The binder covered a largely helical surface of a DsrE family protein, where nonpolar side chains lay beside an acidic loop.

Target sequence: MEKRVFVKFVSEPRNDTLKSIVGLACAAQAIADGHRVSVFFAAAGTRLLDPGYIEELDAEMDSESKMVAGFMESLISSATLYCSFASVMATLGHSEGDGGLIVPDDQIEWSGPPGVIALATDSDVQLTY

Starting minibinder, 63 residues: SSPMARAILKFILGMVDSGEFATPEDVRRYARGLAGYVEDPADQERLLRAIEEQAVRRLRALQ

The two are predicted to dock like this:
């Protein structure tokens, strides 16, 4: 049965790269399983929206890998994506319209704490990484 | 060898070491799902053999 799965990325990926990759893999798996997936990037978790950082994660797995990028592509194409505008500025130095994220600015909702709570209260399952 | 297959194996081994899997069948099931990212069927077969020989064996050794 289709579920509403809400996945939050809030932790600094550089402190635990495996946890961050697991989170991306689980979100991609929820999509593959046919669930309705919403993903919110906030705080240090917004580092996962940096295309250069995704390349670094892949390089840790294998010098020619695109596994982590593939998980991100799945989320970009099939999930509803949100980010904290304040966190993106604080972590990456970008604002909406800069075009610096791995996802086009118009394919992600620029949000904050009220958006997190709205999604949490409207979901069946919540995962936090 | 396939870069994708190598990355998947390394990732699954890391997950085993971090306690993400309870049983050998959980490892196999997840690996079969990720094997779909590997384009060449021969590389898929090699990956799944490597999962059994390395990831499943390691999980059993930790239990």
């Amino acid at each position: 049965m289709e579920k509403r799965v809400f996945v939050k990325f809030v932790s600094e990926p550089r402190n635990d790269t495996l946890k961050s990759i697991v989170g991306l893999a689980c979100a991609a798996q929820a999509i593959a399983d046919g669930h309705r997936v919403s993903v919110f990037f906030a705080a240090a978790g917004t580092r996962l929206l940096d295309p250069g950082y995704i390349e670094e994660l892949d390089a840790e797995m294998d010098s020619e890998s695109k596994m982590v990028a593939g998980f991100m592509e799945s989320l970009i194409s099939s999930a509803t994506l949100y980010c904290s505008f304040a966190s993106v500025m604080a972590t990456l130095g970008h604002s909406e319209g800069d075009g610096g994220l791995i996802v086009p600015d118009d394919q992600i909702e620029w949000s904050g704490p009220p958006g997190v709570i709205a999604l949490a209260t409207d979901s069946d399952v919540q995962l936090t990484y | 060898s396939s870069p994708m297959a190598r990355a998947i194996l390394k990732f699954i081994l890391g997950m085993v070491d971090s306690g993400e899997f309870a049983t050998p069948e959980d490892v196999r099931r997840y690996a079969r799902g990720l094997a779909g990212y590997v384009e060449d069927p021969a590389d898929q077969e090699r990956l799944l053999r490597a999962i059994e020989e390395q990831a499943v064996r390691r999980l059993r050794a930790l239990q």

All structures and binding outcomes were computed, and none was measured in the lab. Each design made one substitution in the reference, the best binder up to that point, beginning with the starting sequence.

Ala7→Ser changed a first-helix residue that rested against target Met67. Relative to the reference, the variant reduced predicted binding. Serine kept that contact, reached target Met61 and hydrogen-bonded to target Ser65, while binder Arg6 gained a salt bridge to target Glu64. Burying a hydroxyl between methionines may have cost more than these contacts returned.

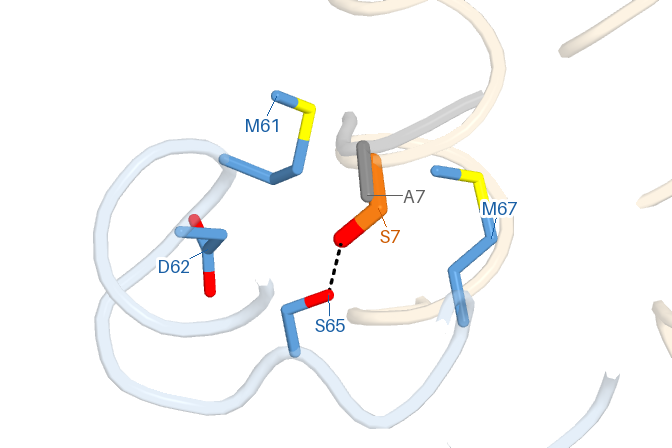
Ala7→Ser, with the old side chain gray, the new one orange, and target Met61, Ser65 and Met67 blue. Dashes in these pictures mark polar contacts in a single prediction; some don't hold up in repeat predictions, and the text doesn't count them.

Met4→Ile altered another first-helix neighbor of target Met67. The predicted outcome for engagement was a large loss. No reliable bound arrangement emerged, possibly because branched isoleucine could not follow the surface as flexible methionine had.

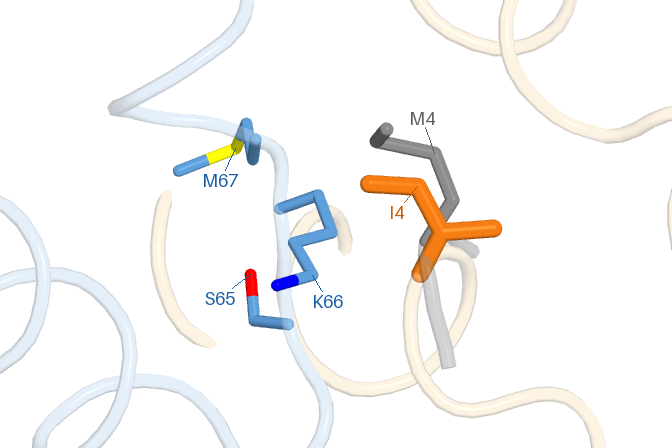
Met4→Ile beside target Ser65, Lys66 and Met67.

Phe11→Val replaced a first-helix ring nestled among target Leu18, Ile21, Val22, Ala25, Met67 and Phe71. The binder was now predicted to bind far less readily. Its placement was uncertain, and valine was probably too small for this hydrophobic pocket.

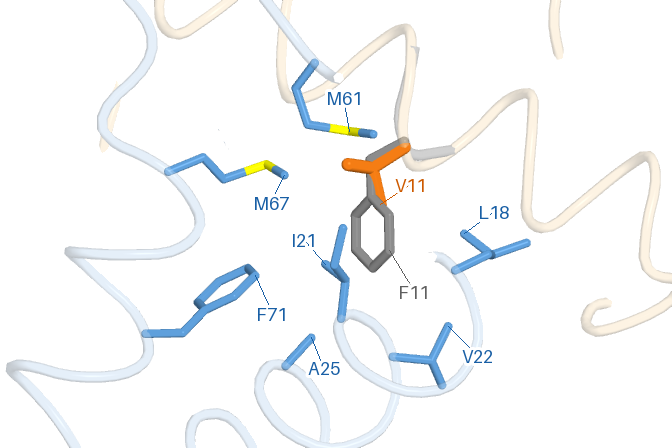
Phe11→Val laid onto the reference pose, among target Leu18, Ile21, Val22, Met67 and Phe71.

Pro3→Lys changed the start of the first helix, where proline lay against target Glu64. This variant sharply reduced modelled binding. The complex was too uncertain for its contacts to explain why.

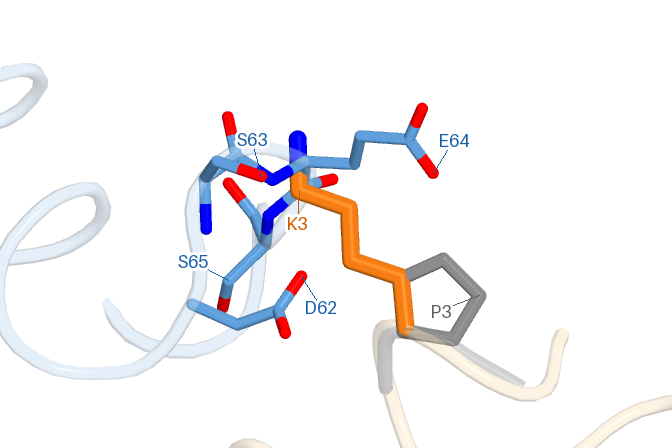
Pro3→Lys superimposed on the reference pose, near target Asp62 and Glu64.

Gly33→Thr added a side chain at a second-helix position with no steady target contact. The computed outcome was an improvement, and the design became the reference. Threonine only grazed target Gln29, so the benefit may have come partly from replacing a flexible glycine within a helix.

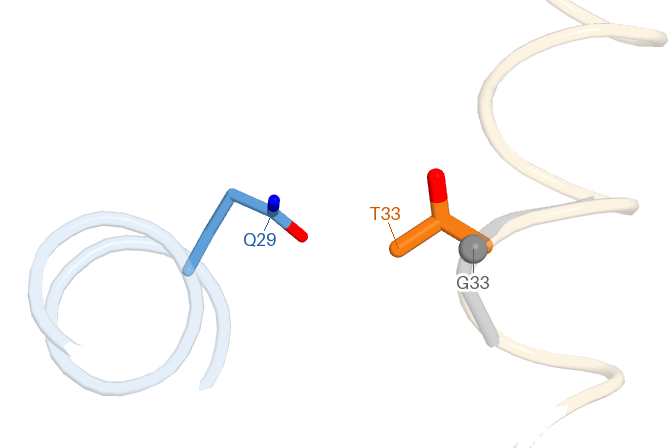
Gly33→Thr beside target Gln29.

Lys10→Tyr removed a first-helix lysine that hydrogen-bonded to the backbone of target Glu60 and leaned on target Met61. The binder was now expected to engage much less readily. It could not be placed reliably, perhaps because a rigid ring could not mimic lysine's slender chain and charged tip.

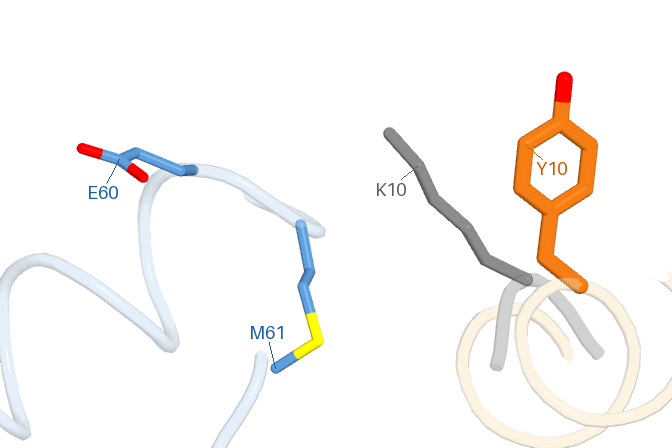
Lys10→Tyr beside target Glu60 and Met61.

Ala7→Lys put a long, charged side chain where alanine met target Met67. The variant greatly reduced predicted binding. No dependable complex resulted, which together with the serine design suggested a tight, nonpolar site.

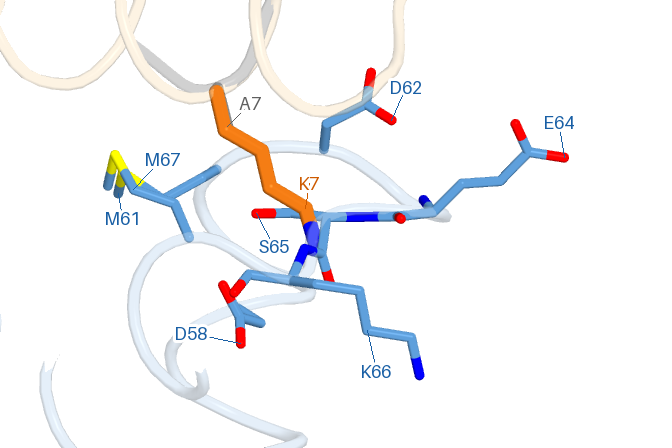
Ala7→Lys overlaid on the reference pose, near target Met61, Asp62, Ser65 and Met67.

Phe11→Ile exchanged the ring in the pocket around target Ile21 and Phe71 for a branched aliphatic group. The result for modelled engagement was a large loss. The binding geometry was unresolved, and hydrophobicity without the ring's size and shape seemed insufficient.

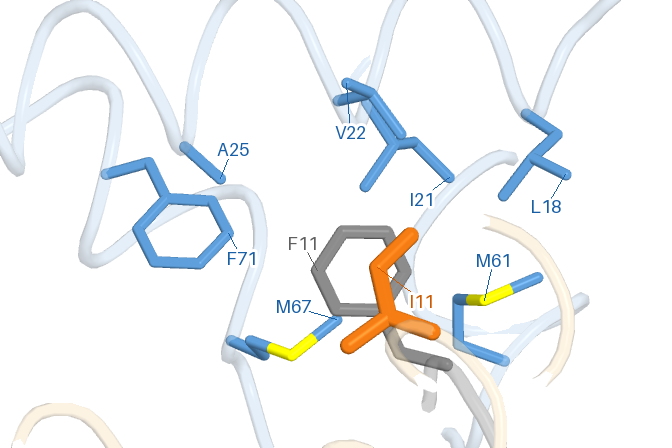
Phe11→Ile among target Leu18, Ile21, Val22, Met67 and Phe71.

Arg6→Glu reversed the charge of a first-helix residue salt-bridged to target Asp62 and Glu64. The binder was now predicted to associate far less readily. It had no trustworthy placement, plausibly because the acidic loop repelled glutamate.

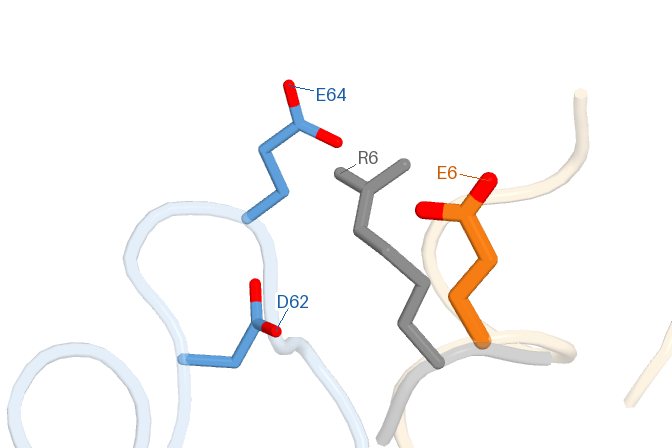
Arg6→Glu beside target Asp62 and Glu64.

Met15→Phe enlarged a first-helix residue that brushed target Leu18 and Val22. Against the reference, this cut computed binding steeply. The model gave no reliable contacts to interpret, though the stiff ring may have crowded the pocket's edge.

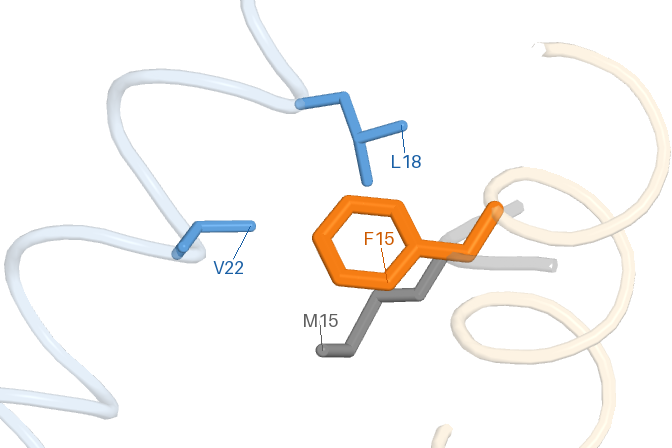
Met15→Phe beside target Leu18 and Val22.

Gly14→Arg replaced a first-helix glycine in faint contact with target Leu18. The predicted outcome was a gain, and this design became the reference, retaining Thr33. Arginine lay along target Leu18 and Met61, hydrogen-bonded to target Thr17 and formed a salt bridge with target Glu60. Its length probably let it cover nonpolar surface while delivering a charge to the acid beyond.

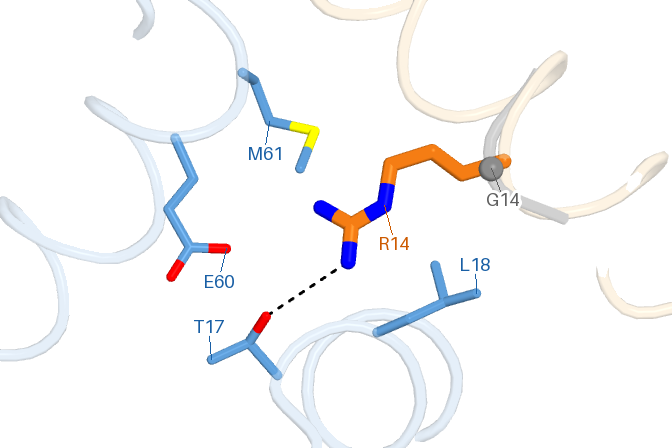
Gly14→Arg among target Thr17, Leu18, Glu60 and Met61.

Arg14→Val replaced that same arginine, which spanned target Thr17, Leu18, Glu60 and Met61. The binder was now expected to bind much less readily. Valine touched only target Leu18, although binder Phe11 picked up target Met61. This supported the inference that reach and charge mattered here.

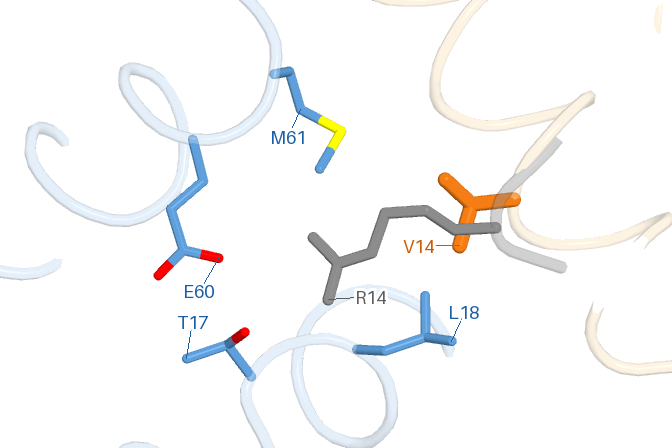
Arg14→Val with target Thr17, Leu18, Glu60 and Met61.

Phe11→Leu changed the ring touching target Leu18, Ile21, Val22, Ala25, Met67 and Phe71. The variant lowered predicted binding. Leucine met target Ile21, Met61, Met67 and Phe71 but missed the rest of the pocket, and binder Met4, Ile8 and Arg14 lost their respective contacts with target Lys66, Met67 and Met61. Like valine and isoleucine, it apparently could not fill the ring's space.

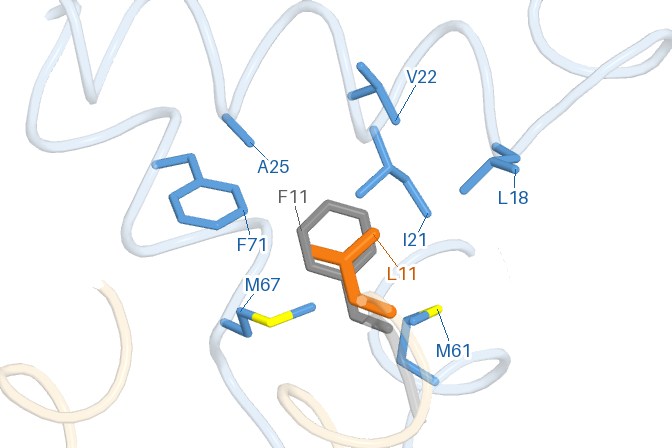
Phe11→Leu among target Leu18, Ile21, Val22, Met61, Met67 and Phe71.

Tyr30→Met replaced a second-helix ring that skimmed target Ala25, Gln29 and Phe71. The outcome for computed engagement was a large improvement, and the design became the reference, retaining Arg14 and Thr33. Methionine settled against target Ala25 and Gln29. Binder Thr33 gained a hydrogen bond to target Gln29, binder Lys10 gained one to the backbone of target Met61, and binder loop residue Glu20 reached target Val22. Binder Arg6 lost its packing against target Asp62, and binder Arg14 its hydrogen bond to target Thr17. The slimmer, flexible side chain probably let the second helix seat more closely.

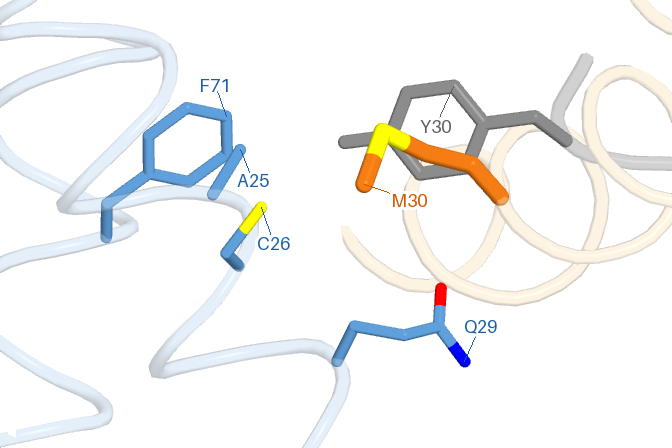
Tyr30→Met beside target Ala25, Cys26, Gln29 and Phe71.

Pro3→Lys was repeated in this reference, where proline still touched target Glu64. The binder was now predicted to bind less readily. Lysine formed a salt bridge with that glutamate, but binder Met4 lost target Lys66, and binder Lys10 lost its hydrogen bond to target Glu60 and its packing against target Met61. The long side chain may have unsettled the helix against the loop.

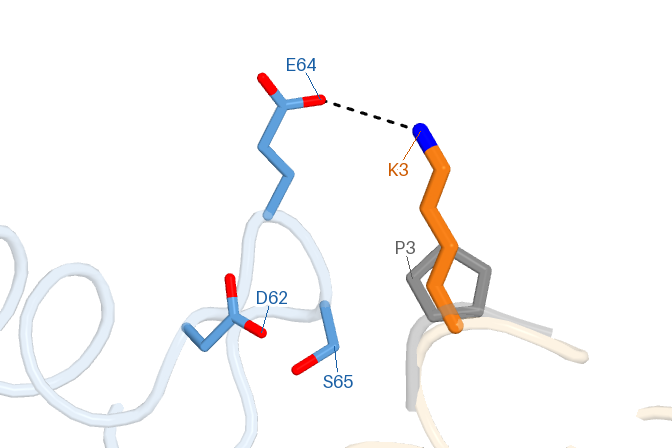
Pro3→Lys beside target Asp62, Glu64 and Ser65.

Pro3→Ala placed a small residue at the same contact with target Glu64. The variant did essentially nothing to modelled binding, and the reference kept proline. Alanine preserved the contact, suggesting that compactness mattered more than the ring.

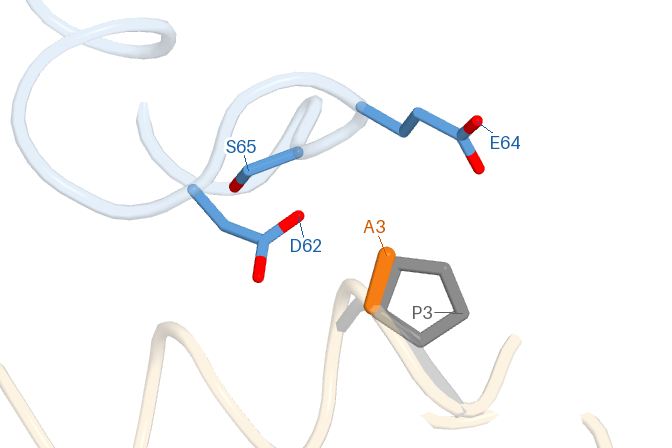
Pro3→Ala beside target Asp62, Glu64 and Ser65.

Ala7→Leu added nonpolar bulk where alanine faced target Met67. The predicted outcome was a large loss. Leucine touched target Met61, Asp62, Ser65 and Met67, and binder Met15, Thr33 and Tyr37 gained contacts too. However, binder Lys10 lost its hold on target Glu60 and Met61, backbone hydrogen bonds included. The added bulk likely displaced it.

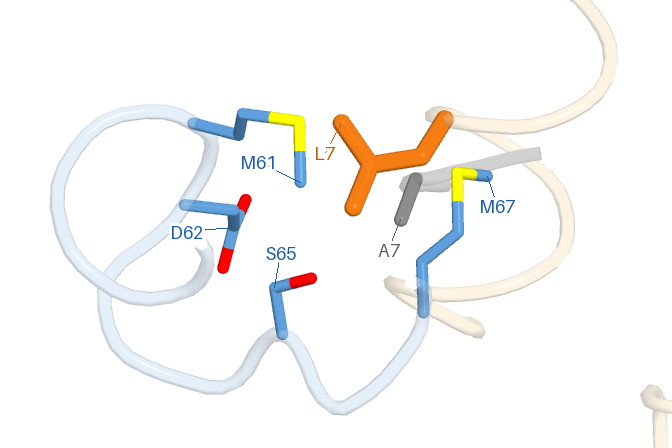
Ala7→Leu among target Met61, Asp62, Ser65 and Met67.

Arg6→Pro replaced the arginine paired with target Asp62. The binder was now expected to engage less readily. Proline made no lasting target contact, and binder Met4 lost target Lys66. As with glutamate, the missing positive charge probably mattered, and proline may also have strained the helix.

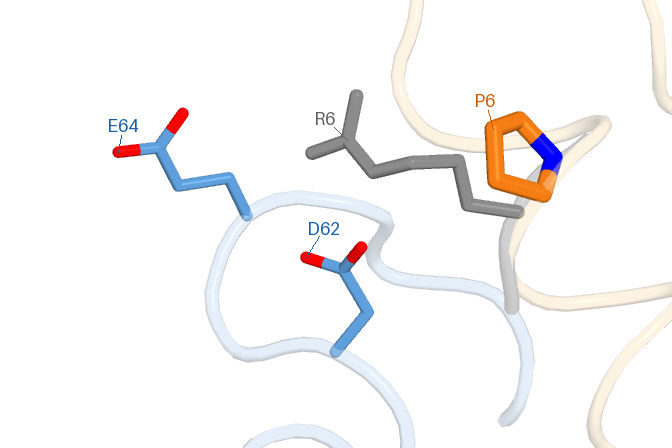
Arg6→Pro near target Asp62 and Glu64.

Ala7→Arg set a large cationic side chain at alanine's contact with target Met67. This variant strongly reduced predicted binding. No reliable arrangement was obtained, consistent with a site too cramped for arginine despite the acids nearby.

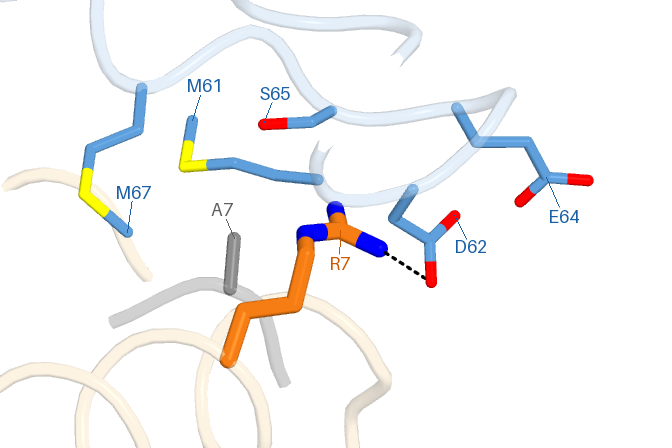
Ala7→Arg near target Met61, Asp62, Glu64 and Met67.

The best design overall combined Gly14→Arg, Tyr30→Met and Gly33→Thr. It ranked far above the start in predicted binding, and its interface was modelled with confidence.

Final sequence: SSPMARAILKFILRMVDSGEFATPEDVRRMARTLAGYVEDPADQERLLRAIEEQAVRRLRALQ

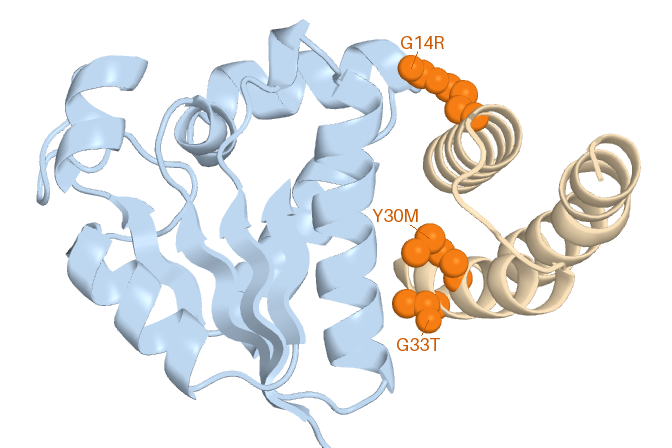
The final complex, with the target pale blue, the binder pale orange, and the substituted binder side chains Arg14, Met30 and Thr33 as orange spheres.

The predictions favored a hydrophobic center built on binder Phe11, whose ring filled the pocket formed by target Leu18, Ile21, Val22, Ala25, Met61, Met67 and Phe71. Around it, they preferred flexible methionines at binder positions 4 and 15, alanine at 7, and compact proline or alanine at 3. The acidic edge called for long, positive side chains: binder Arg6 for target Asp62, binder Arg14 for target Glu60, and binder Lys10 for the adjoining target backbone. On the second helix, flexible Met30 and small, polar Thr33 suited the surface around target Gln29. Binder Leu34 and Tyr37 covered target Phe71, though neither was varied.

The predictions disfavored smaller aliphatic residues at binder position 11, anything tried that was larger than alanine at 7, aromatic rings at 10, 15 and 30, isoleucine at 4, lysine at 3, and removal of the positive charge at 6 or 14. Added contacts were no sure guide to better predicted binding, particularly when they came at the expense of binder Lys10's hold on the target backbone.